# Fitting a nanobody to a DUF7352 domain

A tyrosine on a β-strand stood out at this site, an aromatic ring among mostly aliphatic and polar neighbours. It belonged to the target, a DUF7352 domain-containing protein from Caudoviricetes, the tailed phages.

Target sequence (possibly one domain of the protein): MKIYRFPLKITDYQEISLSPSYQIISAAPSRDSYLRPSGYPGGNVRVQGIDLWAKVDNTDVPVETRLGVYLVGTGNPWPTKGKGGAYIPLNFIDTCVMENGLVWHVHVGPLLNPMIEGLGEA

Starting nanobody: DVQLQESGGGSVQAGGSLTLSCTASGLDSGLYSMGWYRQAPGKERELIATITYDGKTGYKDSVQGRFIITRDNTGDNTKSTVTLQMNRLKPEDTAVYYCNTRGIVRGDETWGQGTRVTVSS

Predicted starting complex, target first:
């Protein structure tokens, strides 16, 4: 069993893939950054990411599972199952205070299909 | 609390088939992977088949093509039944088989009581 880094982008919902035998440890602001389109023609901005840390046991069973990862900003509404739907049950991992002062509360939750249309809506 | 009820098992001659079943209840609306481990006398417990919470199946090489794992969830998220169809059984498959659930975050496990499978040559 080894500890692995799973880099996360700053977005409301994303997925990671890993061996099914795992244990999530923590999340922290990353030493790395990535480029995101700035919205201006020809422009990108460098954004600090978040690292998710997990113990993973590489078994003799060759399959991967996907996890839904949810970043909830301080003061932002909780994710819902579509318009007017129930709150999505999430499992808290960690709170990350980024270098730019923004605060992200990292969670893991259900792997969702396109029918979870409330994610990312204010 | 998650609770597992196993059924099936028994004795069969080499080349035969058996079906194991496991019903998990008390699934607190959380997502769980389910799977089967086995333990032969004097050996470590080994993962042989799994269904991930997102529905993918995986098999250890020694059972690939002979064992089939399937999952059936009842109308709510509080119960799930996993079935292991074991075909073309070999004496080397003799073991106690354990159903297992694993939570999607902390990897907390719940184990069934164990089901003995004996394959005679």

All structures and outcomes here were model predictions, and none was tested experimentally. Numbering is sequential along each chain and follows no antibody scheme.

At the start, the binder's CDR3 lay along target Ser21 to Ile24, including that tyrosine, Tyr22. CDR2 met target Thr65 to Leu67, and framework Lys60 formed a salt bridge with target Asp60. Each mutant was made from the template, meaning the best design so far.

## 1. K56Y, I104V, E109D

Together, these substitutions greatly diminished predicted binding. In CDR2, Lys56 had sat near the like-charged target Arg66. In CDR3, the Ile104 backbone had hydrogen-bonded to target Tyr22, while Glu109 had no lasting contact. The mutant could not be placed reliably, leaving the cause open.

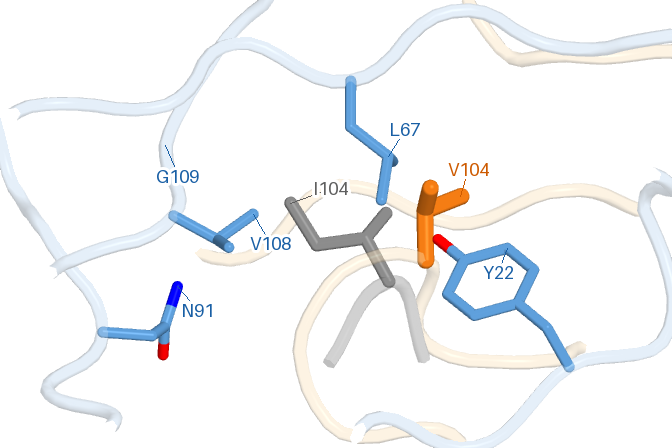
I104V overlaid on the earlier pose, with the old side chain gray, the new one orange, and target residues including Tyr22 and Val108 blue. Dashes in these pictures mark polar contacts in a single prediction; the text counts only contacts that most of the models share.

## 2. T52N, K56Y

With this CDR2 pair applied, binding was expected to weaken sharply. Binder Thr52 had rested against target Thr65, and no dependable pose remained. Removing the charge beside target Arg66 might seem helpful, but tyrosine's bulk may have outweighed that relief.

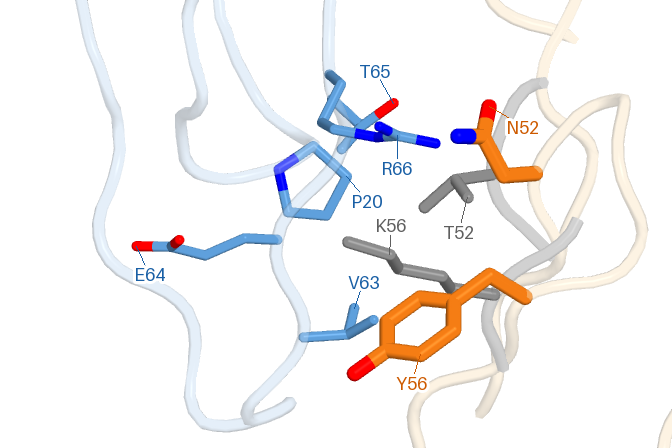
T52N and K56Y overlaid on the earlier pose, near target Val63, Thr65 and Arg66.

## 3. K56Y, I104V

K56Y with I104V likely made a far poorer binder than the template. Its position on the target was again uncertain. E109D was therefore unnecessary for a loss like the first, although these two substitutions remained unseparated.

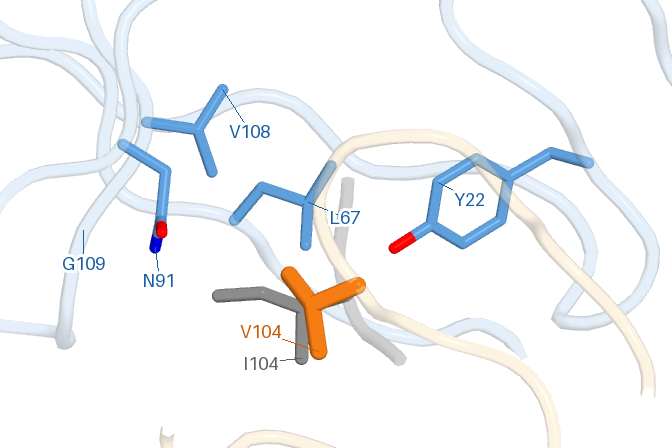
I104V among target Tyr22, Leu67, Asn91 and Val108.

## 4. T57S, V105N

The predicted outcome against the template was a loss. Binder Thr57 had only grazed target Val63, whereas Val105 had paired backbones with target Ile24 and leaned on target Asn91. Asparagine may have been too costly to strip of water there, but no trustworthy pose supported that idea.

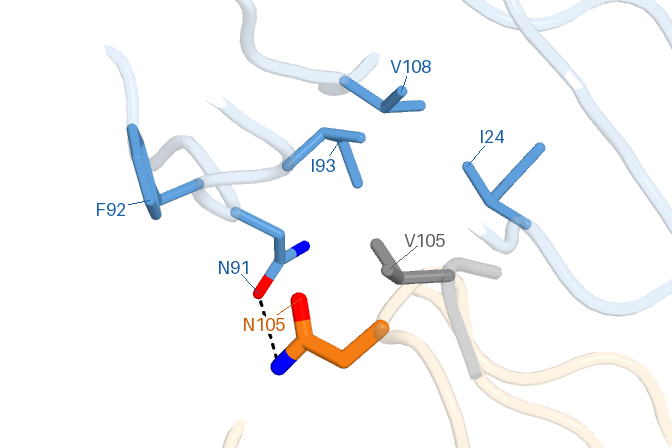
V105N near target Ile24, Asn91 and Ile93.

## 5. R102Y, R106S

Replacing both CDR3 arginines greatly reduced modelled binding. Arg102 had lain against target Ser21, and the Arg106 backbone had bonded to target Gln23. No clear binding mode survived, perhaps because the loop needed arginine's reach or charge.

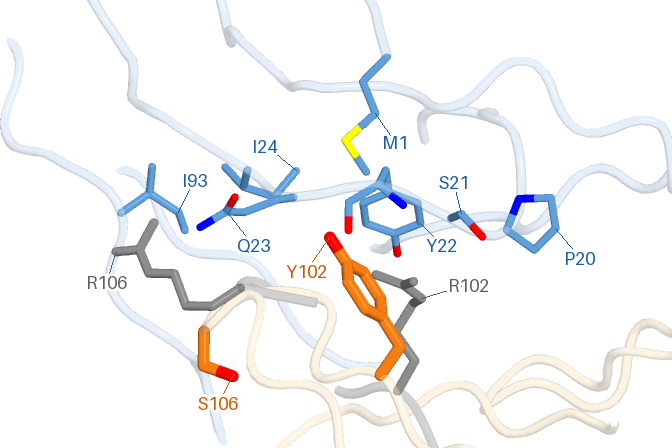
R102Y and R106S with target Ser21, Gln23 and Ile24.

## 6. Y59W, R102H, I104A

With these three applied, predicted binding weakened severely. Binder Tyr59 had skimmed target Asp60 to Pro62, while Arg102 and Ile104 had met target Ser21 and Tyr22. Shortening both CDR3 side chains plausibly removed contact surface, though the resulting complex was too uncertain to interpret.

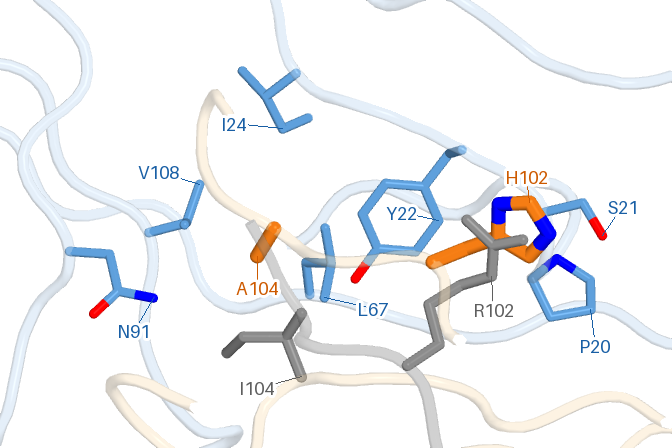
R102H and I104A with target Ser21, Tyr22 and Val108.

## 7. Y59V, V105T

This pair likely made a better binder, and it became the template. Binder Val59 skimmed the same target loop as the tyrosine had. Thr105, similar in shape to valine, stayed against target Asn91 and added a hydrogen bond to it, although the backbone pairing with target Ile24 disappeared.

Elsewhere, binder Tyr37 gained a hydrogen bond to target Ser21, and binder Asp61 paired backbones with target Asp60. Any of these could have contributed.

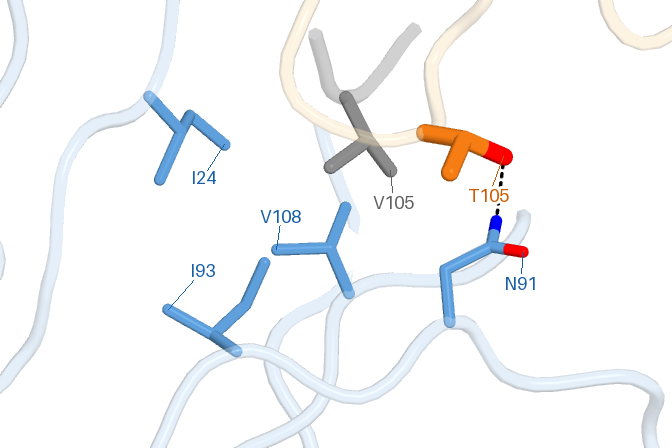
V105T beside target Ile24, Asn91 and Ile93.

## 8. K56Y, G103R

Against the new template, the computed outcome was a large loss. Binder Lys56 had been resting on target Val63, and Gly103 had just brushed target Tyr22. As with the earlier mutants carrying K56Y, no convincing pose emerged, which cast suspicion on that tyrosine.

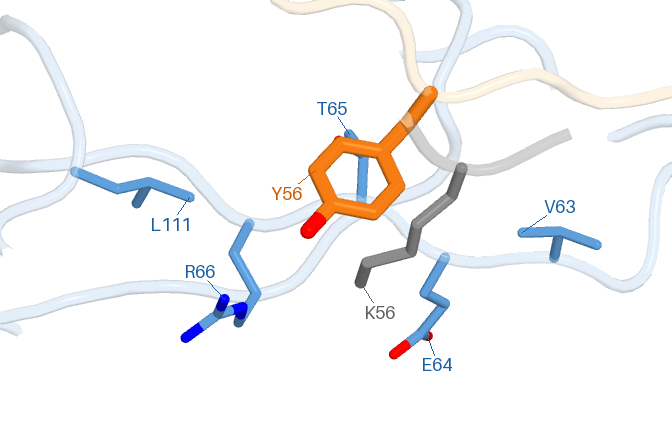
K56Y near target Val63, Thr65 and Arg66.

## 9. T52N, G103R, T105V

These substitutions enhanced predicted binding and were carried forward. Binder Asn52 kept the contact with target Thr65, and its longer, amide-bearing side chain could explain a new hydrogen bond to target Tyr22. Arg103 bonded to target Gln23 through its own backbone. The restored Val105 traded the bond to target Asn91 for hydrophobic contact with target Ile24 and Ile93.

Binder Ile104 also settled against target Tyr22, though some contacts outside CDR3 were lost. T52N and G103R had each fared badly alongside K56Y, further implicating that substitution.

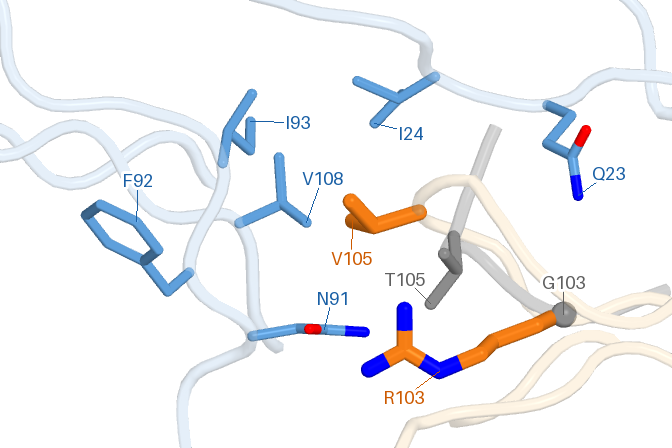
T105V and G103R near target Gln23, Ile24 and Ile93, with the old binder overlaid on the new pose.

## 10. N52R, G58R

With both arginines in CDR2, binding was expected to weaken drastically. Asn52 had engaged target Tyr22 and Thr65, and Gly58 had lightly met target Val61 and Val63. The mutant had no reliable placement, possibly because two long cations crowded this patch.

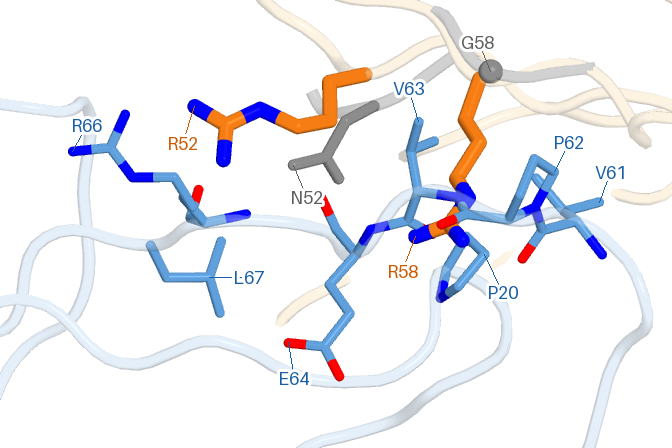
N52R and G58R overlaid on the earlier pose, near target Pro20, Val61 and Val63.

## 11. L31Y, R106W

These aromatics likely made a much poorer binder. Leu31 in CDR1 had contacted target Asn91. Binder Arg106 had by now hydrogen-bonded to the backbones of target Ile24, Ile25 and Ile93 and formed a salt bridge with target Asp94. Tryptophan could hardly reproduce that network, which may explain why no credible pose was found.

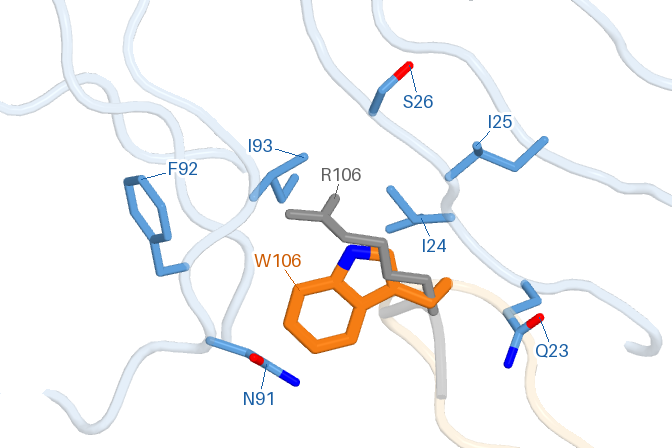
R106W overlaid on the earlier pose, near target Ile24, Ile25 and Ile93.

## 12. V105W, R106N

The predicted result was a heavy loss against the template. Binder Trp105 touched target Asn91 in place of the two isoleucines. Asn106 kept the backbone pairing with target Ile24 and added a bond to target Gln23, but lost arginine's links to target Ile25, Ile93 and Asp94. Binder Asn52 also lost its bond to target Tyr22. Backbone pairing alone apparently did not suffice.

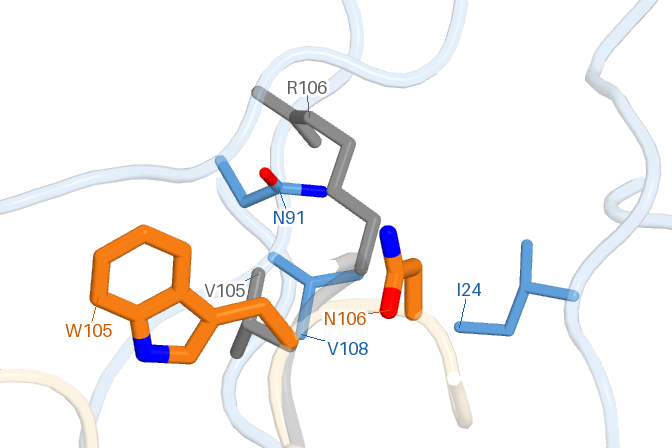
V105W and R106N near target Ile24, Asn91 and Val108, with the old binder overlaid on the new pose.

## 13. N52R, R103Y

This pair strongly diminished modelled binding, and the pose shifted. Binder Arg52 left target Tyr22 and Thr65 for target Val63, Glu64 and a salt bridge with Glu121. Binder Tyr103 lost the backbone bond to target Gln23 and made only glancing contact. The new salt bridge evidently did not compensate.

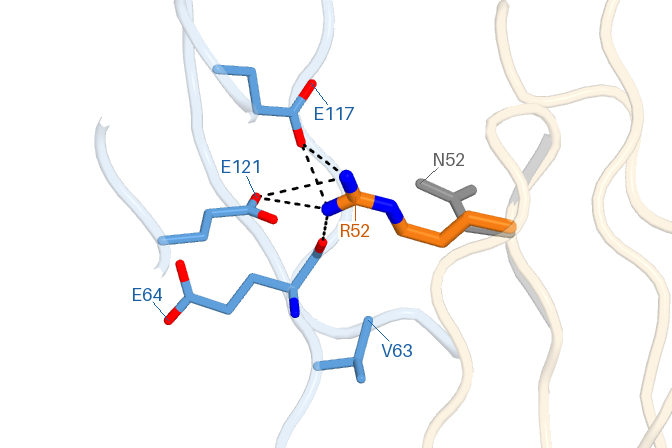
N52R near target Val63, Glu64 and Glu121, with the old binder overlaid on the new pose.

## 14. R102W, G107Y

With these CDR3 substitutions applied, predicted binding fell steeply. Arg102 had contacted target Met1 and Gln23 and hydrogen-bonded to target Ser21, while the Gly107 backbone had bonded to that same Gln23. Large rings may have kept the loop off this strand, but the pose was unresolved.

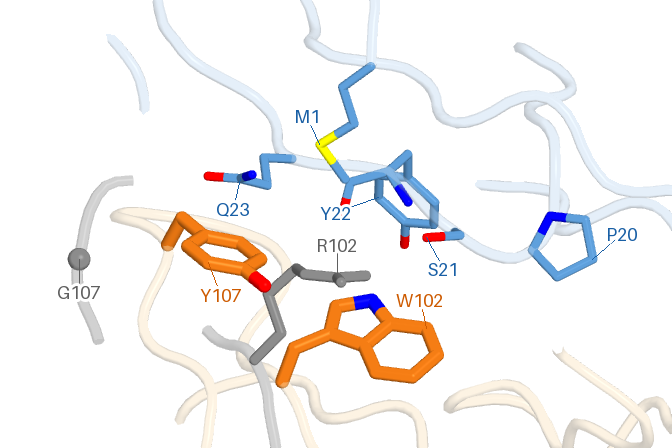
R102W and G107Y with target Met1, Ser21 and Gln23.

## 15. G58S, I104V

The computed outcome was a gain, and this mutant became the template. Binder Ser58 reached target Pro20, which glycine had not. Val104 kept the contact with target Tyr22 and the backbone pairing with target Ile24, and both it and binder Leu31 now met target Val108.

The smaller valine may have let the loop seat more snugly, although neither substitution was tried alone. I104V had appeared in early losses, so its partners or background probably mattered.

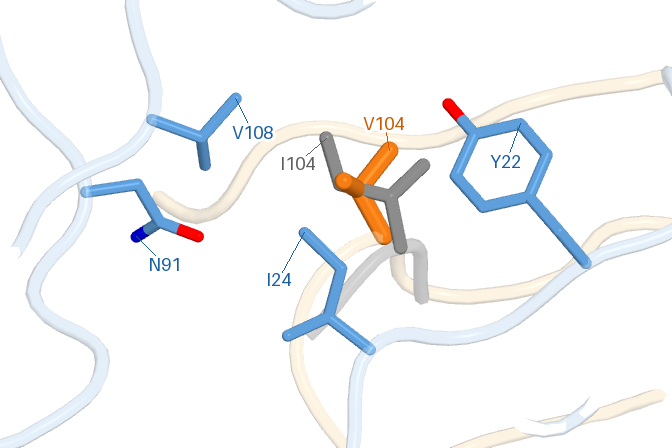
I104V among target Tyr22, Ile24 and Val108.

## 16. N52L, V104I

This pair likely made a poorer binder than the template. Binder Leu52 lay against target Pro20 and Thr65 but lacked asparagine's hydrogen bonds to target Tyr22, Thr65 and the Arg66 backbone. Binder Ile104 gave up target Val108. Either loss could explain the decline, which came despite binder Arg106 regaining its salt bridge with target Asp94.

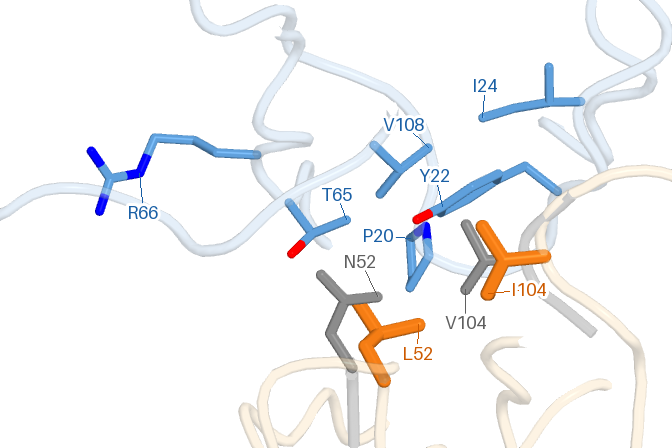
N52L and V104I with target Pro20, Tyr22, Thr65 and Val108.

## The best design

Mutant 15 was the best overall and was predicted to bind far better than the start. It carried T52N, G58S, Y59V, G103R and I104V.

Final sequence: DVQLQESGGGSVQAGGSLTLSCTASGLDSGLYSMGWYRQAPGKERELIATINYDGKTSVKDSVQGRFIITRDNTGDNTKSTVTLQMNRLKPEDTAVYYCNTRRVVRGDETWGQGTRVTVSS

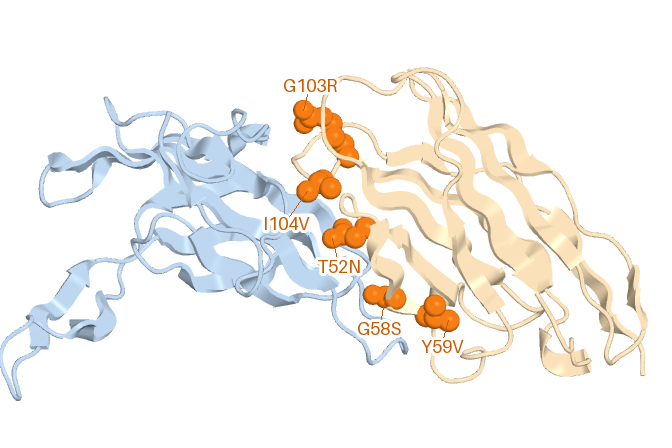
The final complex, with the target pale blue, the binder pale orange, and side chains differing from the start as orange spheres.

## What this target wanted

The predictions favored a CDR3 whose backbone hydrogen-bonded along target Gln23 and Ile24. Compact, β-branched side chains suited binder positions 104 and 105, facing target Tyr22, Val108 and Ile93, with arginines at 102 and 106 supplying polar contacts on either side. In CDR2, they favored a neutral hydrogen-bonding amide at 52 and a small residue at 58. Binder Tyr53, Leu47 and Lys60 also supported the interface but were never varied.

The predictions disfavored mutants with tyrosine at binder position 56, arginine or leucine at 52, replacements for Arg102 or Arg106, or new aromatics in CDR3. Because substitutions always came in groups, these preferences were inferences, but they pointed toward modest side chains that preserved the hydrogen bonds and away from large rings along the target's strand.